The target is an archaeal DUF2110 family protein from Nitrososphaeria.

Target sequence: MLVIWVPGEKHDKVLSRILSDDLASRASVISRDAKLLTGREGYYIRVMGTEEQETRAKELVGEDGRVVTGAELEEVVKALKEEDERSLSGMGLLFGGG

Starting minibinder: QSKIEKLYEKKFKRYSKKIKKKIKKKSSDKKILKRLLKALLKAFKNGDYELFELTIRNFQKLQ

Modelled complex:
Amino acid sequence: MLVIWVPGEKHDKVLSRILSDDLASRASVISRDAKLLTGREGYYIRVMGTEEQETRAKELVGEDGRVVTGAELEEVVKALKEEDERSLSGMGLLFGGG
Amino acid sequence: QSKIEKLYEKKFKRYSKKIKKKIKKKSSDKKILKRLLKALLKAFKNGDYELFELTIRNFQKLQ
Repeated sequence: MLVIWVPGEKHDKVLSRILSDDLASRASVISRDAKLLTGREGYYIRVMGTEEQETRAKELVGEDGRVVTGAELEEVVKALKEEDERSLSGMGLLFGGG
Repeated sequence: QSKIEKLYEKKFKRYSKKIKKKIKKKSSDKKILKRLLKALLKAFKNGDYELFELTIRNFQKLQ
């Protein structure tokens, strides 16, 4: 799993680059307003796919964003998991013990 | 239609085709695959790209 932060003014450019790429676009690519998620400015982009797809997405970000690591990553992953579960539950896509 | 909307439309066409193909091949997973296809269509039609990408992630877990 790859999590990227981008400034608001670079969000559409970076997202378009990832979604346009034949390899990176095959991953699940979720964009979230950071204010709604953690109260920070900018956007988080989560890429979940094969290692090759995630590496390609990281290359496409280049200097327009940064890879999220450490305590920030832990906070973002927790918040995204809670939102994912709510969205999937609302559509009846969570099965089993969840 | 924005550039990003066109890119999601292309991704929708790609994944709806993949799911339909799997429905024809996998009888044991047909119910969940049909549900994923319905969810993908609804998410795309509503412009709910977060649910759209979550639906794709759930489809990928079945592979």

All structures and binding effects described here are computed predictions, untested by experiment.

With Lys18 to Glu and Lys30 to Arg, the binder is predicted to hold the target more firmly. The positions lie in its first and second helices, and neither makes lasting contact with the target before or after, so the contacts do not explain the gain. This candidate becomes the parent, the design on which further mutations are made and against which they are judged.

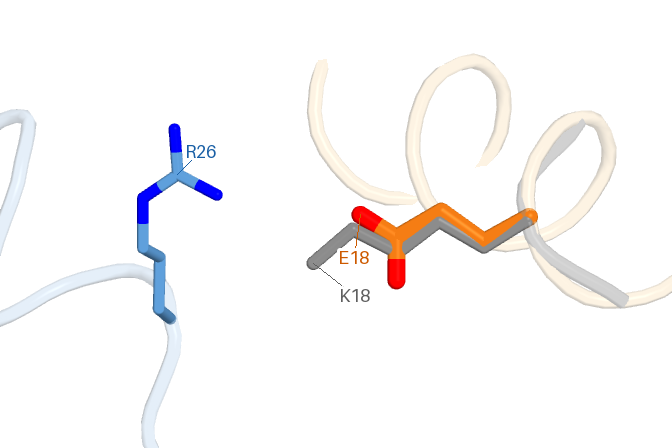
Binder Lys18 to Glu with target Arg26, showing the old side chain in gray, the new one in orange and the target in blue. The close-ups each come from a single predicted structure, whose polar contacts are dashed; the text follows the consensus of the predictions, so the two can differ.

When introduced into this parent, Ala39 to Phe and Glu53 to Gln severely impair predicted binding. Ala39, in helix 2, has no stable contact, but Glu53, in helix 3, lies against target Ser28, Val29 and Ile30. Its backbone hydrogen-bonds to Ser28, and it also bonds to the backbone of Val29. The candidate cannot be placed reliably on the target, leaving it unclear whether the lost charge or the added bulk is responsible. Neither is kept.

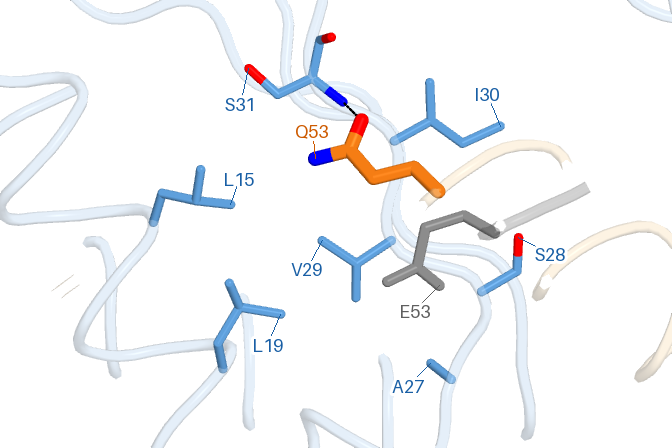
Binder Glu53 to Gln beside target Ser28, Val29 and Ile30.

The modeled grip of the candidate with Tyr15 to Asn, Leu54 to Glu and Arg57 to Glu loosens greatly. Asn15 loses the tyrosine's hydrogen bond to the backbone of target Arg26, and Glu54 gives up the leucine's packing against target Ile30 and Asp84. Glu57 gains a salt bridge to target Arg46 but sits near the like-charged Asp84. Acids may be poorly suited to this neighborhood, although helix 1 also loses contact with target Asp12. The parent stays.

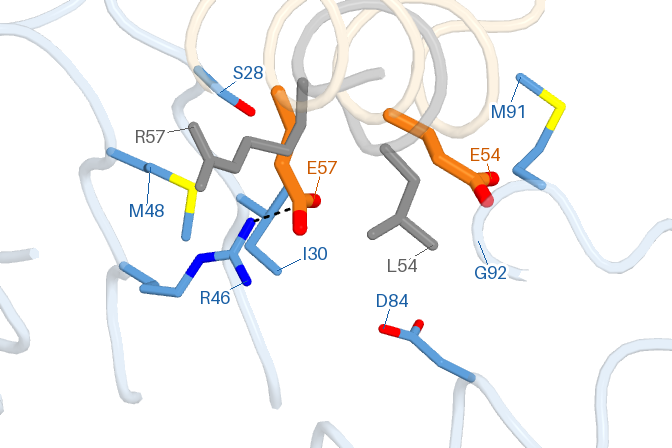
Binder Leu54 to Glu and Arg57 to Glu, with target Ile30, Arg46, Met48 and Asp84.

For the candidate with Lys11 to Arg and Leu36 to Tyr, the predicted strength of binding shrinks sharply. Arg11 keeps the lysine's hydrogen bonds to the target backbone at Ser25 and Ala27 and adds contact with Leu19, while Tyr36 newly reaches target Leu93. Binder Ile4 shifts from target Asp12 to Ser16. Little here accounts for so large a loss, a reminder that added contacts need not help. Both mutations are dropped.

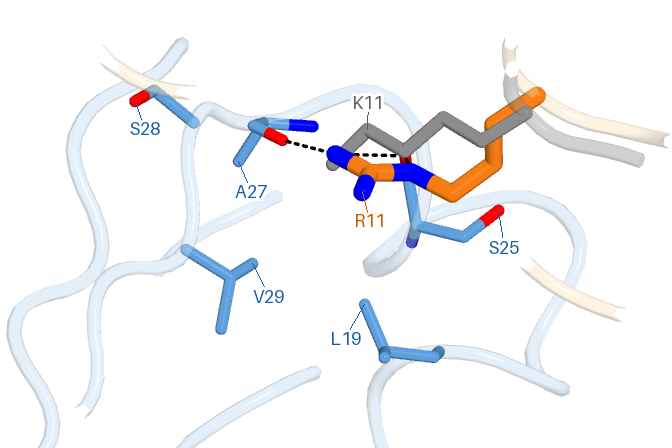
Binder Lys11 to Arg near target Leu19, Ser25 and Ala27.

With Ala39 to Gly and Gln60 to Asn, the binder is expected to hold the target about as firmly. Gly39 only grazes target Leu93. In helix 3, Asn60 preserves the glutamine's hydrogen bond to the backbone of target Arg26, suggesting that the shorter amide has enough reach. The parent is retained.

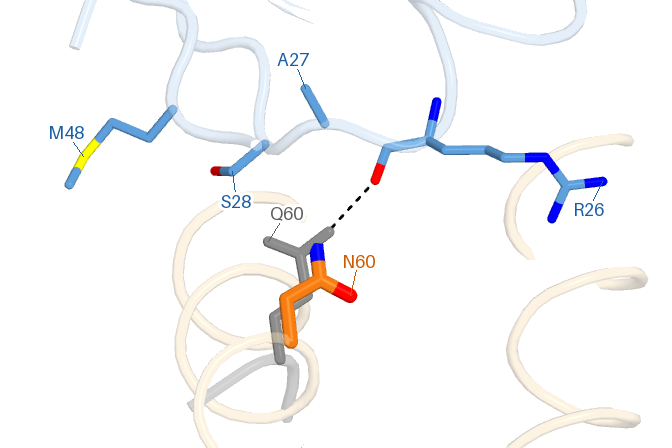
Binder Gln60 to Asn with target Arg26, Ala27 and Ser28.

Introducing Glu53 to Asp and Gln60 to Thr greatly impairs computed binding, and neither is carried forward. The candidate has no dependable bound arrangement from which to read new contacts. Aspartate keeps the charge but is a carbon shorter, and threonine is shorter than glutamine and branched. They may fit less well at target Val29 and Arg26, respectively, but their effects cannot be separated.

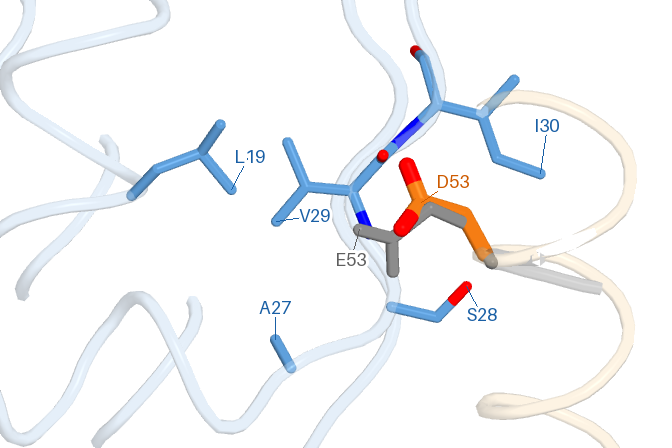
Binder Glu53 to Asp, overlaid on the parent's pose, with target Ser28, Val29 and Ile30.

The predicted grip of the candidate with Ile4 to Leu, Leu36 to Phe and Glu53 to Lys loosens drastically. In the parent, Ile4 rests on target Asp12, Leu36 has no consistent partner, and Glu53 lies along the target strand from Ser28 to Ile30. The candidate's position on the target is uncertain. Charge reversal at 53 is a plausible cause, since the Gln53 and Asp53 candidates also fare badly, but each has accompanying mutations. The parent stands.

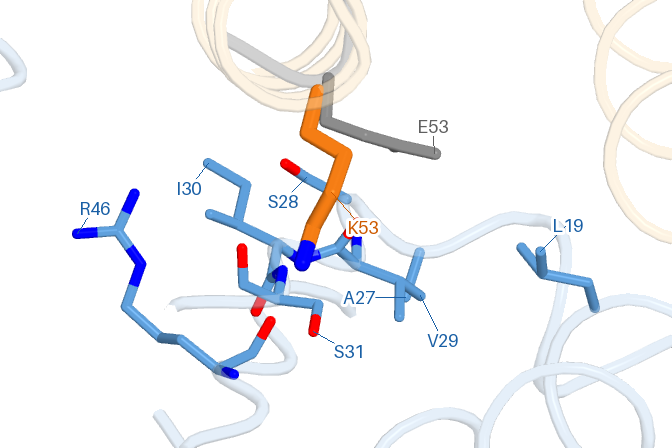
Binder Glu53 to Lys, overlaid on the parent's pose, with target Ser28, Val29, Ile30 and Arg46.

For the candidate with Lys3 to Tyr, Leu51 to Val and Leu54 to Ile, the modeled strength of binding persists at about the same level. Tyr3 still meets target Ser16, and Val51 still meets Met91. Ile54 stays against target Asp84 while trading Ile30 for Leu88. This face of helix 3 seems to tolerate reshaping when its side chains stay hydrophobic. The mutations are not adopted.

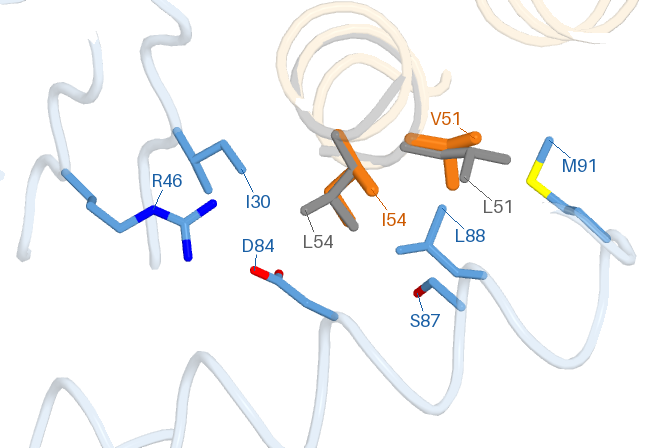
Binder Leu54 to Ile and Leu51 to Val, with target Ile30, Asp84, Leu88 and Met91.

With Lys11 to Ser and Tyr15 to Ile, the binder is predicted to hold the target far less firmly. The original helix 1 residues hydrogen-bond to the target backbone from Ser25 to Arg26 and Ala27, whereas the candidate yields no trustworthy complex. Serine probably cannot span the distance that lysine does, and isoleucine offers neither the ring nor the hydroxyl of tyrosine. The parent is unchanged.

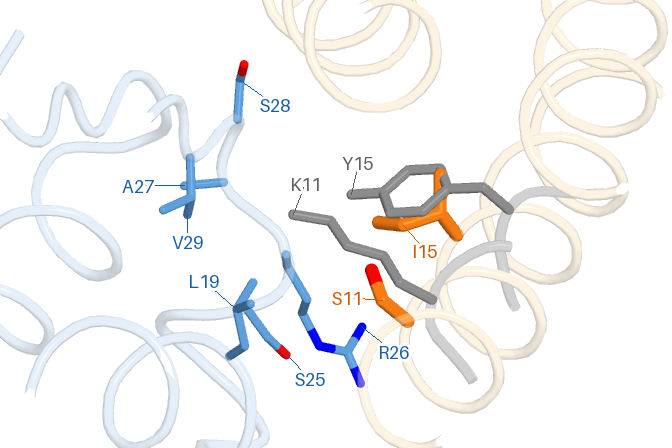
Binder Lys11 to Ser and Tyr15 to Ile, with target Ser25, Arg26 and Ala27.

When introduced together, Leu7 to Met, Glu50 to Asn and Gln60 to Glu badly impair predicted binding and are discarded. The parent's Leu7 nestles against target Ser16, Leu19 and Ser20, its Glu50 forms a salt bridge with Arg32, and its Gln60 bonds to the Arg26 backbone. The new contacts are too uncertain to describe. Asn50 lacks the charge for that bridge and Glu60 lacks an amide donor, so either could contribute, as could the altered shape at position 7.

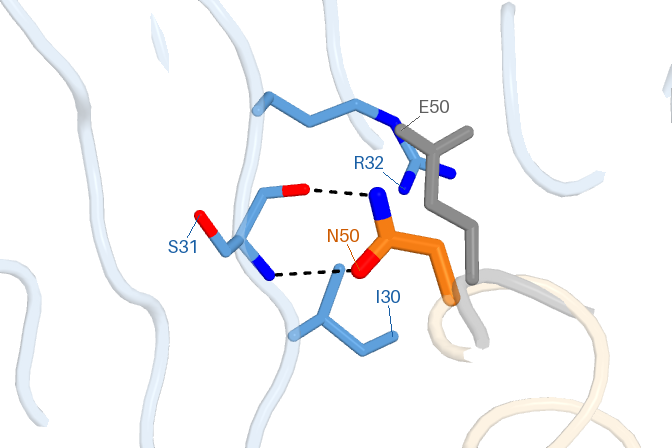
Binder Glu50 to Asn beside target Ile30, Ser31 and Arg32.

The computed grip of the candidate with Leu7 to Ile and Arg57 to His loosens by a wide margin. Ile7 retains target Leu19 but loses Ser16 and Ser20. Elsewhere in helix 1, Ile4, Tyr8 and Arg14 lose their contacts with target Asp12, Leu19 and Ser25, respectively. His57 keeps target Met48 and adds Arg46. The losses suggest a poorly seated helix 1, though either mutation could be responsible. The parent remains.

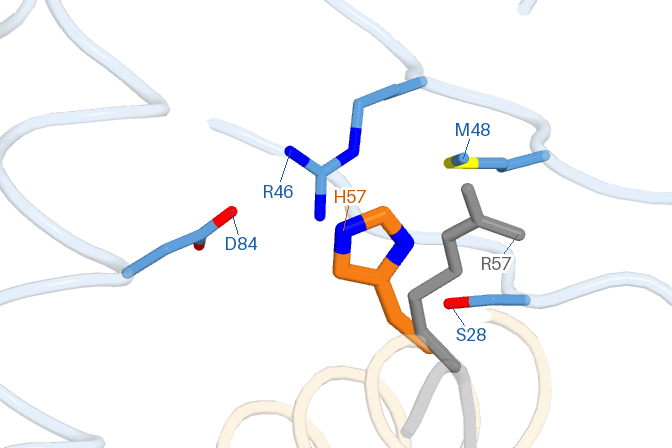
Binder Arg57 to His with target Ser28, Arg46, Met48 and Asp84.

For the candidate with Lys42 to Ile and Glu50 to Tyr, the predicted strength of binding grows. Tyr50 gives up the salt bridge to target Arg32 but still lies against that residue, spreads across Ile30, Leu80, Glu83 and Asp84, and hydrogen-bonds to Asp84. In helix 2, Ile42 meets target Met91, where the lysine has no regular contact. Binder Ile32 and Asn58 also pick up target Phe95. A ring spanning the target's strand and helix, together with added hydrophobic contact, probably outweighs the lost charge pair. This candidate is the new parent.

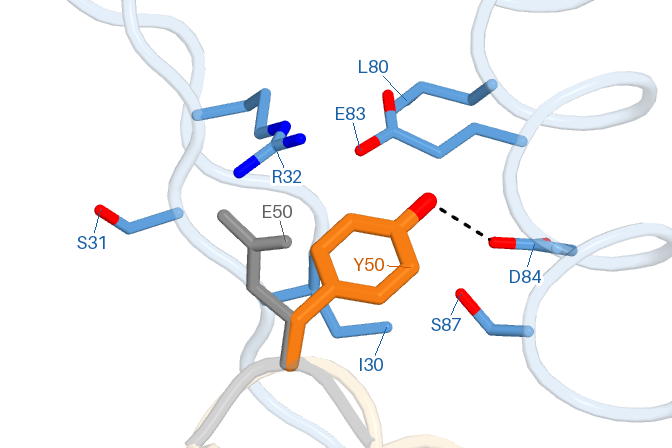
Binder Glu50 to Tyr among target Ile30, Arg32, Leu80, Glu83 and Asp84.

With Arg35 to Lys and Arg57 to Ala, the modeled binder holds the target about as firmly as this parent, which stays. Lys35 loses the hydrogen bond to the backbone of target Gly92 and merely brushes Leu93. Ala57 only skims target Ser28 and Met48, while binder Tyr50 gains a bond to the backbone of target Leu80. Neither arginine appears essential here, so lost arginine contacts alone may not explain the earlier Glu57 and His57 results.

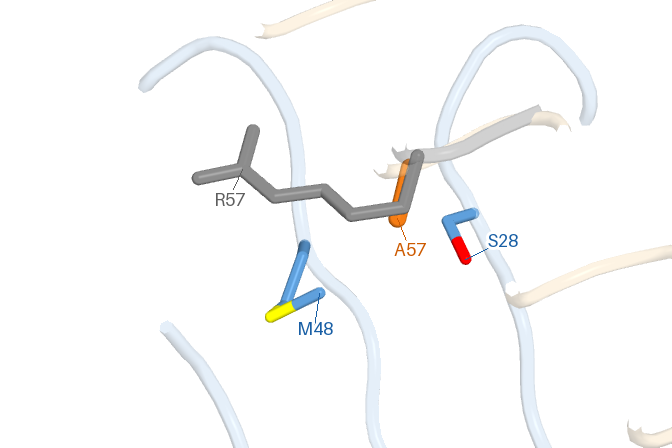
Binder Arg57 to Ala with target Ser28 and Met48.

Introducing Arg35 to Lys and Leu51 to Ile has no appreciable effect on predicted binding. Lys35 exchanges the bond to target Gly92 for packing against Leu93, and Ile51 keeps target Met91 but loses Ser87. Binder Ile42 slips off Met91, while Ile56 gains target Ser28. These and small shifts around binder Tyr50 appear to balance, and the parent is kept.

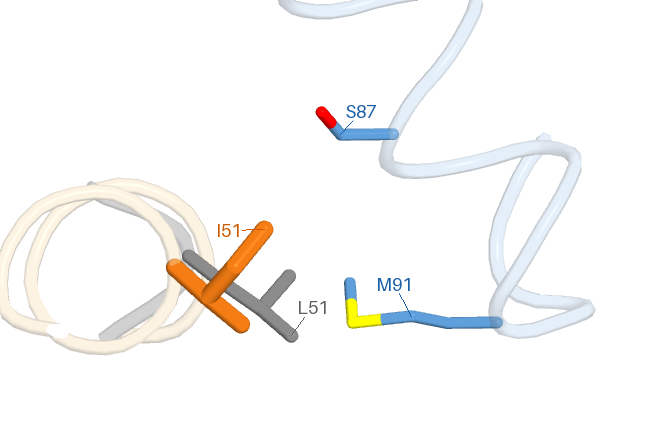
Binder Leu51 to Ile beside target Ser87 and Met91.

The expected grip of the candidate with Arg14 to Lys, Ile42 to Val and Tyr50 to Phe loosens. Phe50 preserves much of the ring's packing, trading target Leu80 for Ser87, but has no hydroxyl to bond with Asp84. Lys14 loses the hydrogen bond to target Ser25 and the packing against Arg26, yet remains near that positive charge. Val42 still touches target Met91. The missing hydrogen bonds are a likely cause, though neither is tested alone. The candidate is set aside.

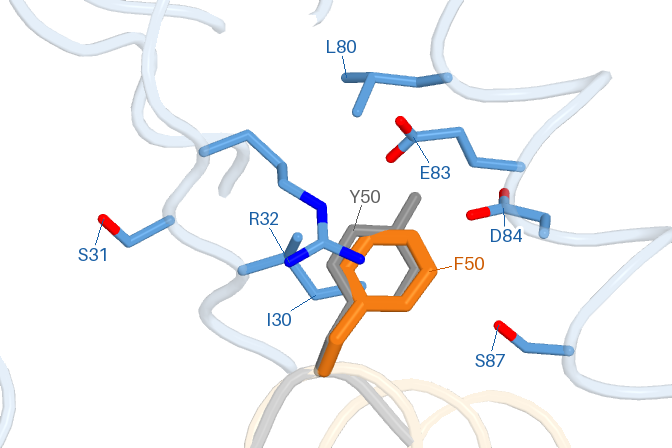
Binder Tyr50 to Phe among target Ile30, Arg32, Leu80, Asp84 and Ser87.

For the candidate with Leu51 to Ile and Thr55 to Ile, computed binding strength stays roughly level. Ile51 again holds target Met91 without Ser87. Thr55 has only a glancing contact with target Leu93, and Ile55 finds no stable partner, so the extra hydrophobic surface seems to go unused. Binder Ile42 and Tyr50 lose some packing, while Tyr50 gains a bond to the backbone of target Asp84 and Ile56 reaches target Ser28. The parent carries on.

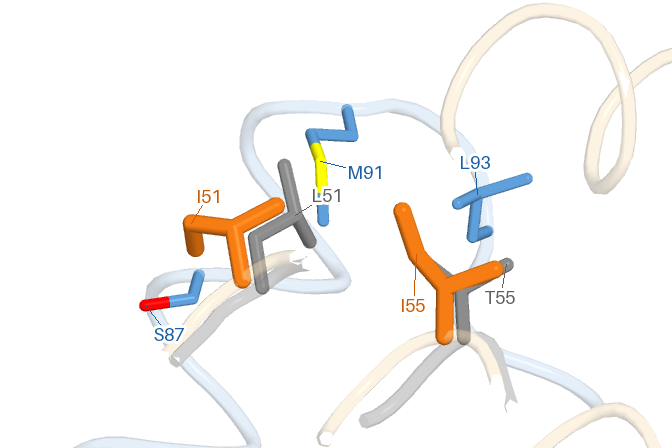
Binder Leu51 to Ile and Thr55 to Ile, with target Ser87, Met91 and Leu93.

With Tyr15 to Phe, Arg35 to Lys and Gln60 to Asn, the binder is predicted to hold the target more firmly. Phe15 packs against target Arg26 instead of bonding to its backbone, while Asn60 maintains its own bond there. Lys35 loses the bond to target Gly92 and touches that loop only lightly. Binder Tyr50 gains a bond to the backbone of target Leu80, Arg57 gains target Ser28, and Asn58 loses target Leu88. Lys35 and Asn60 both appear in earlier neutral candidates, which points toward Phe15 without isolating it. All three mutations are kept.

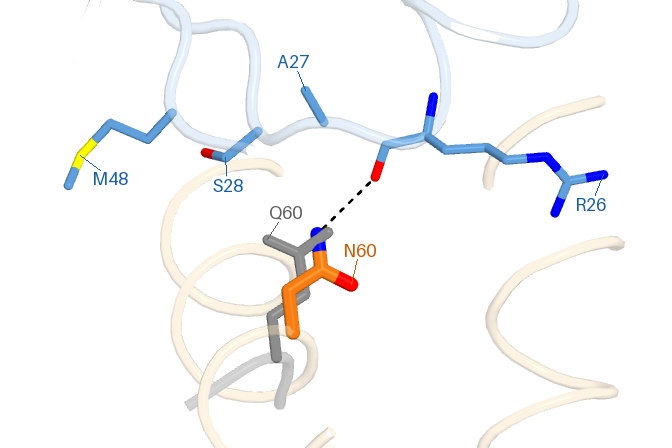
Binder Gln60 to Asn with target Arg26, Ala27, Ser28 and Met48.

This candidate is the best overall, with predicted binding far better than that of the starting design. It carries Tyr15 to Phe, Lys18 to Glu, Lys30 to Arg, Arg35 to Lys, Lys42 to Ile, Glu50 to Tyr and Gln60 to Asn.

Final sequence: QSKIEKLYEKKFKRFSKEIKKKIKKKSSDRKILKKLLKALLIAFKNGDYYLFELTIRNFNKLQ

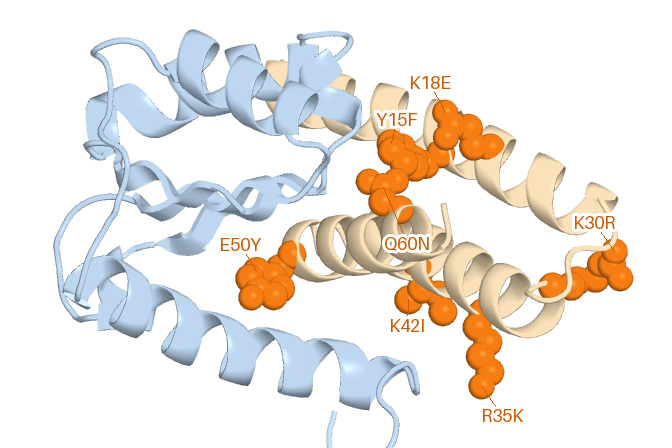
The final complex, with the target in pale blue, the binder in pale orange and side chains that differ from the start as orange spheres.

The predictions favor a binder that hydrogen-bonds to the target backbone from Ser25 to Val29 and packs against the neighboring helices. Because the mutations come in groups, each preference is an inference. In binder helix 1, the favored residues are leucine at 7 against target Ser16, Leu19 and Ser20, lysine at 11 to reach the backbone, and an aromatic ring at 15 beside target Arg26. In helix 3, they are glutamate at 53 along the target strand, an amide at 60, and tyrosine at 50, whose ring packs broadly and whose hydroxyl can bond to target Asp84. Aliphatic side chains at binder positions 42, 51 and 54 suit the surface around target Leu88 and Met91, while positions 35 and 57 allow some latitude.

The predictions argue against replacing binder Leu7, Lys11 or Glu53, even conservatively, and against removing the ring at 15 or the hydroxyl at 50. Acids at 54, 57 or 60, histidine at 57 and bulky aromatics at 36 or 39 are also best avoided, since they appear only in candidates with much weaker predicted binding.